The binder covered a surface built around an exposed strand near the target's N-terminus, together with neighbouring loops and a patch of aromatic side chains. The target was the small subunit of nitrite reductase (NAD(P)H) from Micrococcales, and the binder was a 64-residue miniprotein. All structures and outcomes here were computed predictions; nothing was measured experimentally.

Target sequence: MATAVLERLISAPTDGAQGAWREICPLDELEPLWGEAALLHGAQIALVRLPDDRVLAVDHWDPRAQANVMARGIVGSAEGRTTLASPIYKQVYDLETGECVSEPGPPLTTYPVRVASGQVQVFL

Starting binder: SIFFEEYPLNEETLEYFRKTSKPIYDFFKQLEKVEGDGAFLARFEDKIFAVVLDEGIVYIRQLN

Predicted starting complex, target first:
Amino acid sequence: MATAVLERLISAPTDGAQGAWREICPLDELEPLWGEAALLHGAQIALVRLPDDRVLAVDHWDPRAQANVMARGIVGSAEGRTTLASPIYKQVYDLETGECVSEPGPPLTTYPVRVASGQVQVFL
Amino acid sequence: SIFFEEYPLNEETLEYFRKTSKPIYDFFKQLEKVEGDGAFLARFEDKIFAVVLDEGIVYIRQLN
């Protein structure tokens, strides 16, 4: 019998704060395939709306460039995966999992995103 | 759909999956042991899921 392997996406809060679904903006304010940076509860995140109206969220911080630049990256696809390439060094991340797929390196943190009543919400 | 399915993590949901899918039942029992709300990646065989636990609700979406 197989057991699921769970990886927590958000570190346990040090001050007792809990994660929550947080509203960001109406879906209609995001241009498909165009990254947007958002500051949300002290975190800078990069949001990407896809043509099918999925919205994906990852850290805006590029750990290789050591700069908040990921929203300016290039959205693409490779082998059925939706990807985001760093605008600085071009390393490629899987936007669903945060895995760096072009080279060894730390992943981006991903954040669950939903659309509820026309509003984009991120869990963090 | 690419949206999250939502399930209250309660006895009714568990009993439904106990009868209909042992793997899903086992996964939800695993989630009952998680302390606190949070967001996770869950890997099961070749499948990857985004999972949120929030105020007694399981939100789940397959990513691949």
């Amino acid at each position: 019998m197989a057991t699921a392997v769970l990886e927590r996406l958000i570190s346990a809060p040090t001050d007792g704060a809990q994660g929550a679904w947080r509203e960001i903006c109406p879906l209609d304010e995001l241009e498909p395939l165009w990254g947007e940076a958002a500051l949300l509860h002290g975190a800078q995140i990069a949001l990407v709306r896809l043509p099918d109206d999925r919205v994906l969220a990852v850290d805006h911080w590029d750990p290789r460039a050591q700069a908040n630049v990921m929203a300016r990256g290039i959205v693409g696809s490779a082998e059925g995966r939706t990807t985001l390439a760093s605008p600085i060094y071009k390393q490629v991340y899987d936007l669903e999992t945060g895995e760096c797929v072009s080279e060894p390196g730390p992943p981006l943190t991903t954040y669950p995103v939903r659309v509820a009543s026309g509003q984009v919400q991120v869990f963090l | 759909s690419i949206f999250f399915e939502e399930y209250p993590l309660n006895e009714e949901t568990l009993e439904y999956f106990r009868k209909t899918s042992k793997p899903i039942y086992d996964f939800f029992k695993q989630l009952e042991k998680v302390e606190g709300d949070g967001a996770f990646l869950a890997r099961f065989e070749d499948k990857i899921f985004a999972v949120v636990l929030d105020e007694g609700i399981v939100y789940i979406r397959q990513l691949n």

## Step 1: R43E

R43E was far inferior to the starting design by the score. Binder Arg43, in strand 2, had made a backbone hydrogen bond with target Val5, and the variant could not be placed reliably. Glutamate can make the same bond, so the charge reversal may have been responsible.

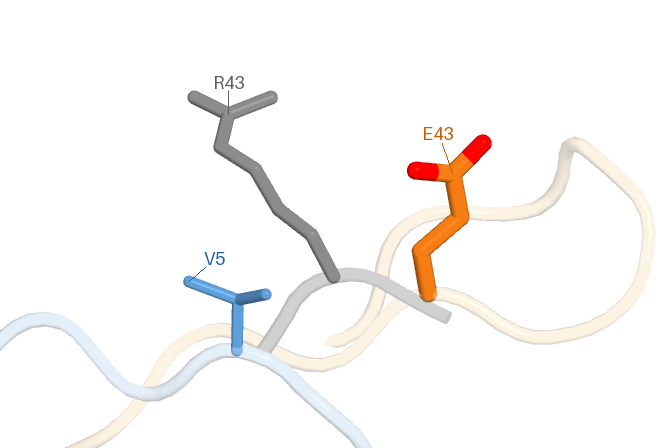
R43E near target Val5, overlaid on the earlier pose, with the old side chain gray, the new one orange and target residues blue. Only one of the repeated predictions is pictured each time, with dashes for its possible hydrogen bonds; some don't hold up in repeat predictions, and the text doesn't count them.

## Step 2: F40I+A42L

F40I+A42L also scored far below the start, leaving no dependable pose. In strand 2, binder Phe40 had rested against target Leu6, Glu7 and Arg8, while binder Ala42 grazed target Val5 and Leu6. Losing the ring or crowding the paired strands could explain this, but the edits were not separated.

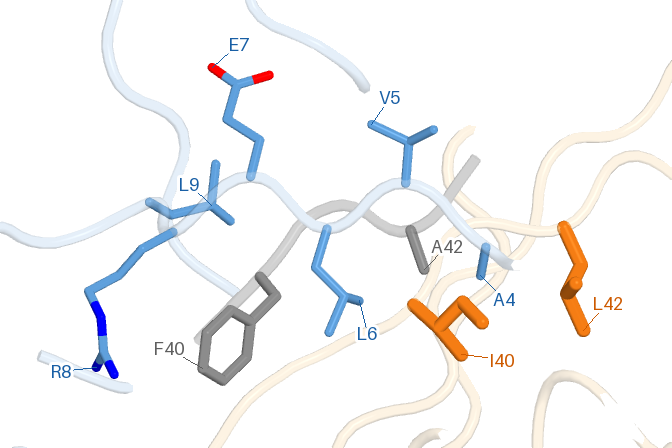
F40I+A42L on the earlier pose, along target Ala4 to Leu9.

## Step 3: G38F

By the score, G38F was greatly inferior. Binder Gly38, in strand 2, had only brushed target Arg8 and Phe123, and the variant's placement was uncertain. The site may lack room for a ring or need glycine's backbone freedom.

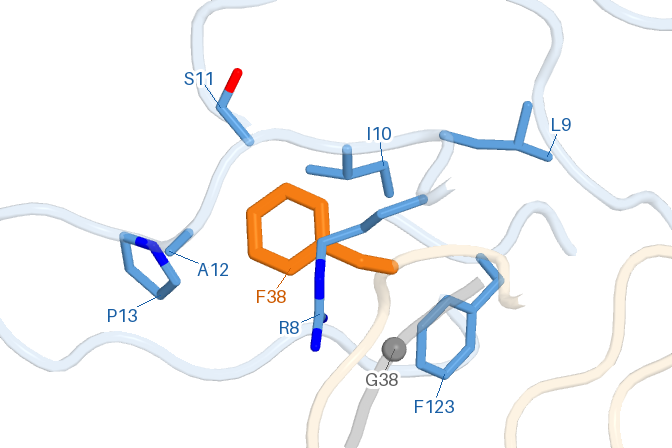
G38F on the earlier pose, near target Arg8 to Pro13 and Phe123.

## Step 4: R61I

R61I proved far inferior as well. Binder Arg61, in strand 4, had formed a salt bridge with target Glu96. Isoleucine cannot pair with a carboxylate, which may partly explain why no convincing complex emerged.

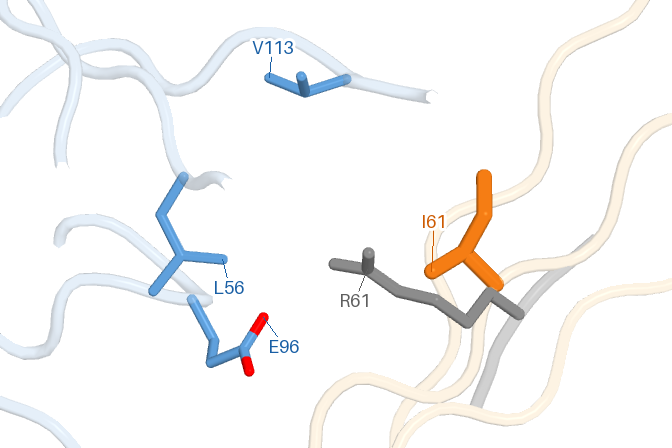
R61I on the earlier pose, with target Leu56, Glu96 and Val113.

## Step 5: F27V

F27V was superior by the score and became the best design so far. In helix 2, binder Phe27 had packed against target Ala4 and Leu6, which valine hardly reached. Binder Asp26, Phe44 and Glu45 gained contacts with target Ala4, Thr3 and Ala2 respectively, although binder Gln30 lost its hydrogen bond to the target's Ala4 backbone. The smaller side chain perhaps let the target's N-terminus settle closer.

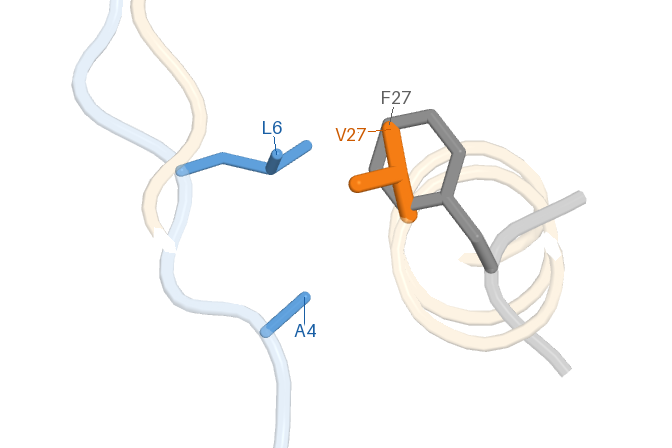
F27V beside target Ala4 and Leu6.

## Step 6: F3Y+D26E

F3Y+D26E outscored the best design so far, and both edits were kept. Binder loop residue Phe3 had lacked a steady contact, whereas tyrosine lay against target Arg114 and Val115. In helix 2, binder Asp26 had packed against target Ala4, while glutamate only skimmed target Ala2 to Ala4. The new tyrosine contact is suggestive, but neither edit was tested alone.

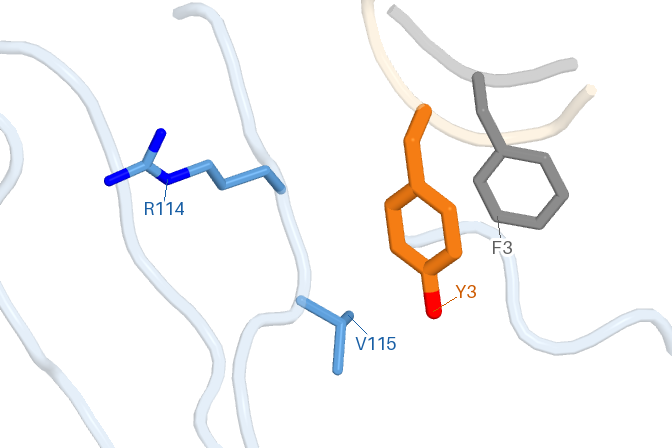
F3Y with target Arg114 and Val115.

## Step 7: A39L+F44Y

A39L+F44Y came out far inferior. Both strand 2 positions kept their partners: target Leu9, Pro112 and Phe123 for binder Leu39, and target Ala2 to Ala4 for binder Tyr44. Hydrogen bonds to target Arg8 and Arg114 appeared elsewhere, while binder Ile48 and Leu63 lost their hold on target Thr97 and Glu96. Added bulk may have shifted the binder, though neither edit can be singled out.

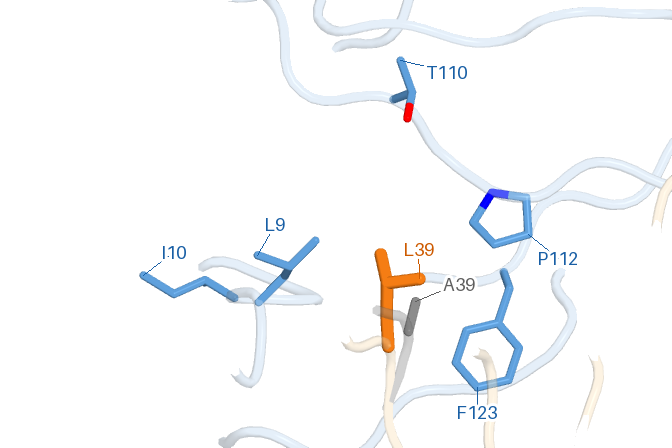
A39L among target Leu9, Ile10, Thr110, Pro112 and Phe123.

## Step 8: R61H

R61H was inferior to the best design so far. Binder Arg61 had paired with target Glu96 while sitting near the like-charged target Arg54. Histidine made no steady contact, and binder Ile48 came away from target Thr97. The salt bridge apparently outweighed any repulsion.

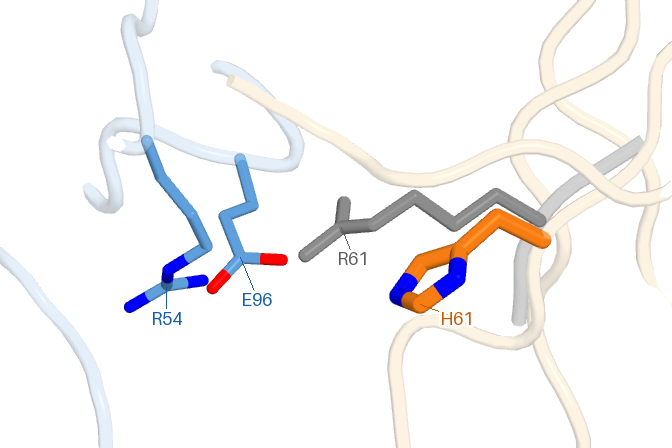
R61H with target Arg54 and Glu96.

## Step 9: L41F+R43F

The score put L41F+R43F far behind. Binder Leu41 and Arg43 had made backbone hydrogen bonds with target Glu7 and Val5, and the leucine also touched target Leu9. Two rings may have disturbed this strand pairing, but there was no trustworthy pose to confirm it.

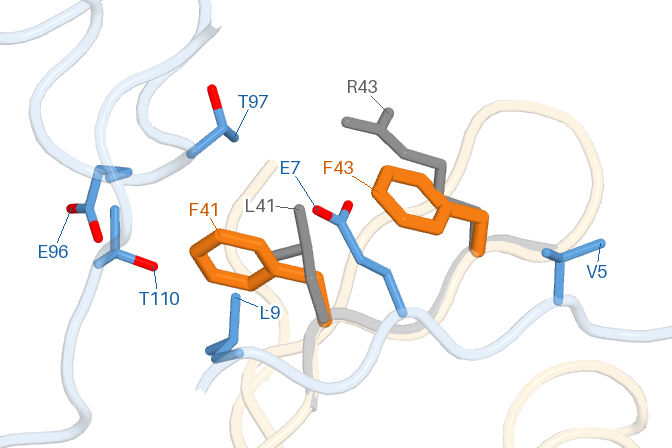
L41F+R43F on the earlier pose, near target Val5, Glu7, Leu9 and Thr97.

## Step 10: K22P

K22P was about level by the score and was not carried forward. Neither lysine nor proline at this helix 2 position made steady contact with the target, consistent with the lack of change.

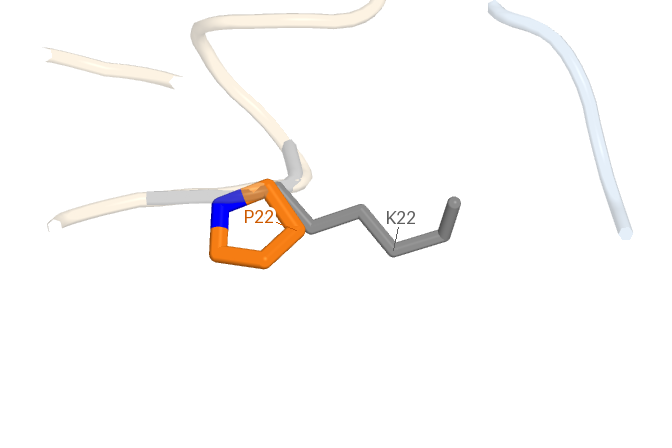
K22P, with no target residue close enough to draw.

## Step 11: I48N

I48N was inferior by a wide margin. Binder Ile48, in strand 3, had leaned on target Thr97, and asparagine did too, so the contacts alone do not explain the drop. A polar amide may be poorly suited to a site that had held a hydrocarbon.

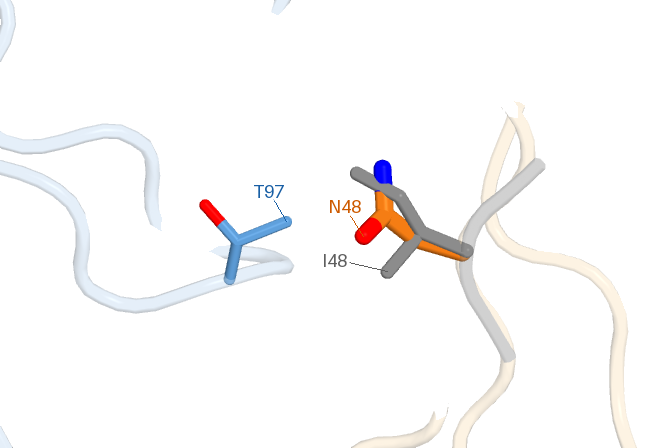
I48N beside target Thr97.

## Step 12: F40R

F40R scored far below the best design so far. Binder Phe40 had covered target Leu6, Glu7 and Arg8, and the variant had no reliable placement. Both arginine here and isoleucine in step 2 removed a broad, flat ring, which suggests that this shape mattered.

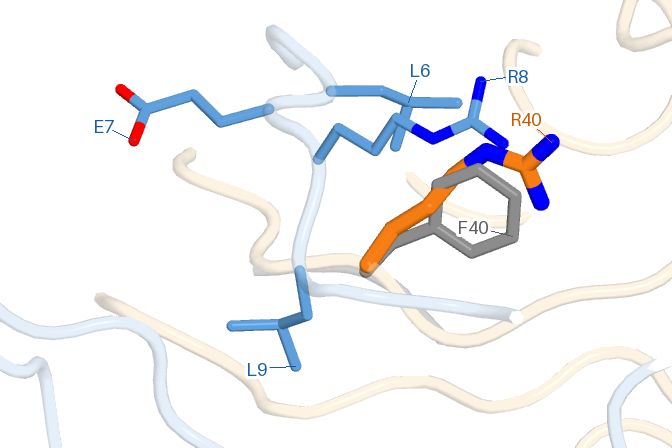
F40R on the earlier pose, along target Leu6 to Leu9.

## Step 13: I48V

I48V was inferior, though less severely than I48N. One carbon shorter, binder Val48 no longer held contact with target Thr97. Together, the two variants suggest that the position needed both reach and nonpolar character.

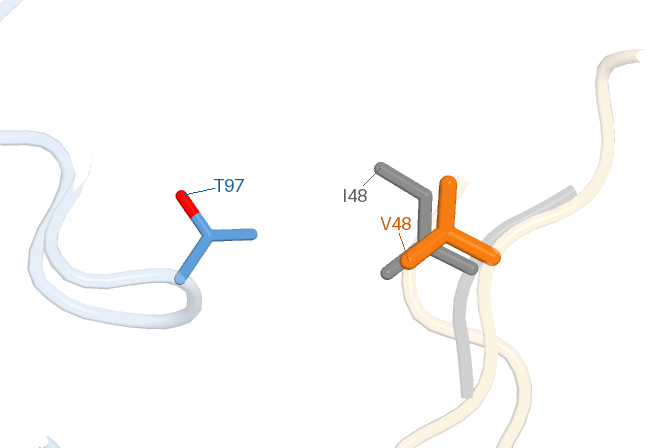
I48V beside target Thr97.

## Step 14: R61S

With R61S, the design was inferior by the score. Binder Ser61 lost the salt bridge to target Glu96 and found no replacement contact. Isoleucine, histidine and serine all lack arginine's long, positively charged side chain, a likely common cause.

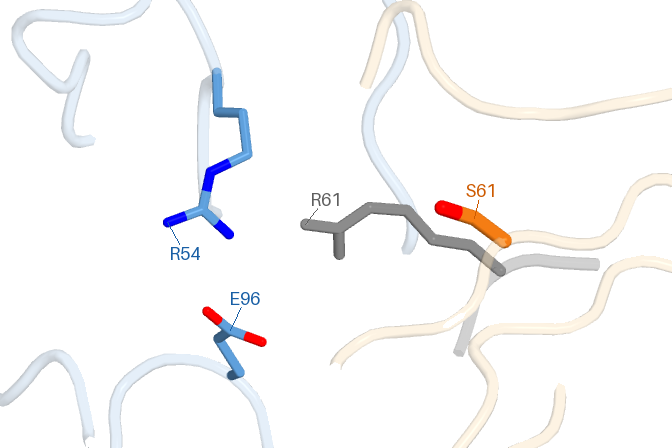
R61S with target Arg54 and Glu96.

## Step 15: D37N+V51S

D37N+V51S was superior and became the best design so far. The backbone of binder loop residue Asp37 had hydrogen-bonded to target Arg8. Asparagine instead bonded through its backbone to target Gln18 and through its side chain to the backbone of target Gly19. Binder Glu35 also lost its bond to target Arg8. In strand 3, binder position 51 only grazed target Pro112 before and after. The rearranged loop contacts may have helped, but the credit belongs to the pair.

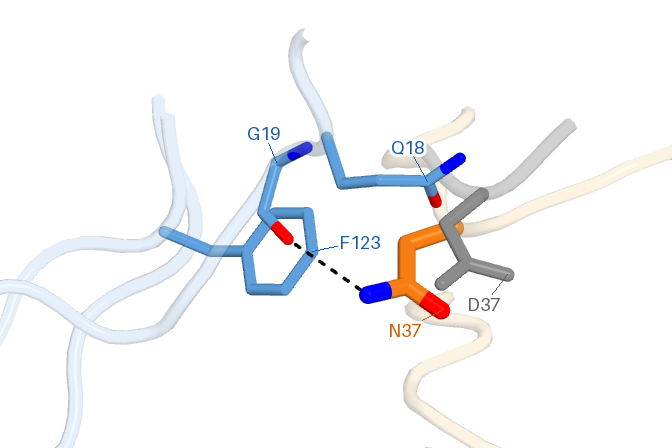
D37N with target Gln18, Gly19 and Phe123.

## Step 16: L63E

L63E was much inferior by the score. Binder Leu63, in the C-terminal loop, had rested on target Glu96, and the variant could not be positioned with confidence. Repulsion between two neighbouring carboxylates is a plausible reason.

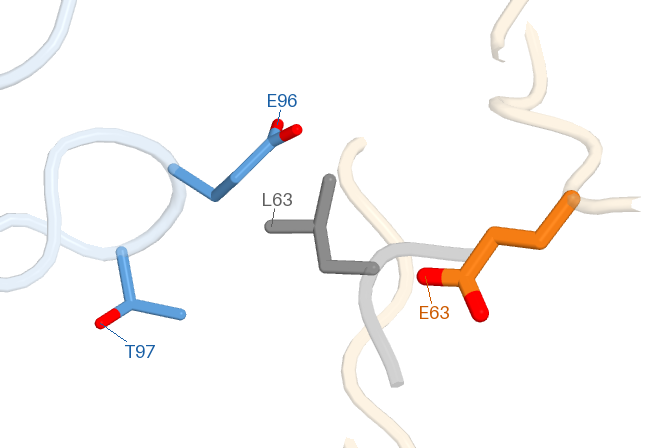
L63E on the earlier pose, near target Glu96 and Thr97.

## Step 17: I2K

I2K proved superior to the best design so far and was kept. Binder Ile2, in the N-terminal loop, had packed against target Arg54. Lysine preserved that contact and added a salt bridge to target Asp52, probably because it combines a hydrocarbon stem with a charged tip.

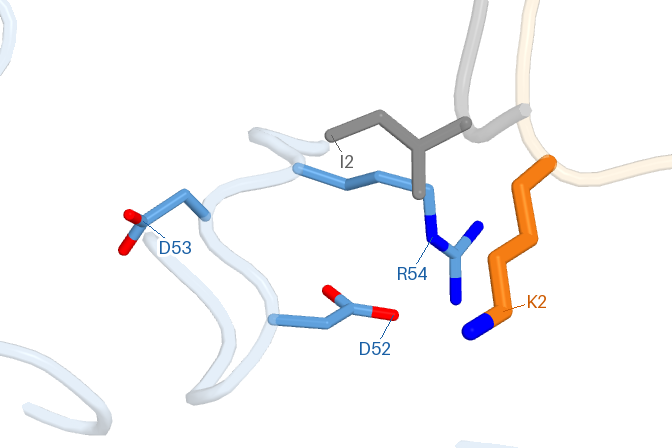
I2K with target Asp52, Asp53 and Arg54.

## Step 18: Y59W

Y59W fell far short by the score. In strand 4, binder Tyr59 had touched target Trp21, and tryptophan also reached target Pro112 and Arg114. Binder Glu6 gained a salt bridge to that arginine, but binder Phe4 lost target Trp21 and Pro112, and binder Lys2 stopped packing against target Arg54. The larger ring seemingly displaced the binder's N-terminal loop.

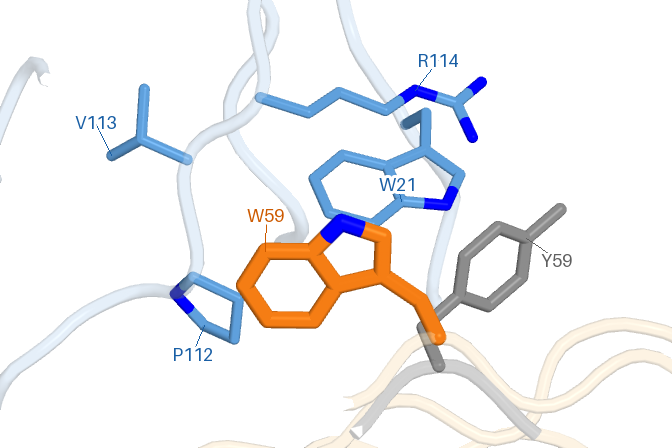
Y59W among target Trp21, Pro112, Val113 and Arg114.

## The final design and what the target wants

The best design overall came from step 17 and carried I2K+F3Y+D26E+F27V+D37N+V51S. It was far superior to the start by the score, and its interface was predicted with confidence.

Final binder: SKYFEEYPLNEETLEYFRKTSKPIYEVFKQLEKVEGNGAFLARFEDKIFASVLDEGIVYIRQLN

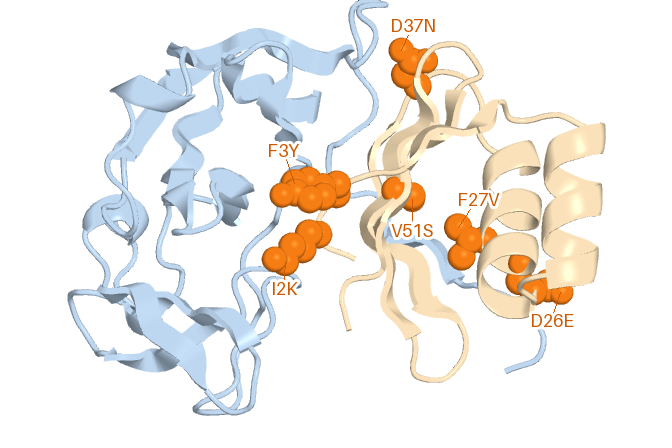
The whole final complex, with the target pale blue, the binder pale orange and side chains that differ from the start as orange spheres.

The predictions favored a binder strand whose backbone at positions 39, 41 and 43 paired with target Leu9, Glu7 and Val5, with glycine at binder position 38 and phenylalanine at 40. Binder Phe4, Ala39, Val52 and Tyr59 covered the target's Trp21, Pro112 and Phe123 patch. Around target Glu96 and Thr97, the preferred binder residues were a positive Arg61 and the nonpolar Ile48 and Leu63.

At the binder's edges, the predictions favored lysine at 2, the smaller valine at 27, and the pairs Tyr3 with Glu26 and Asn37 with Ser51. They disfavored extra bulk along the pairing strand or at 59, glutamate at 43 or 63, a shorter or polar residue at 48, and giving up the salt bridge to target Glu96.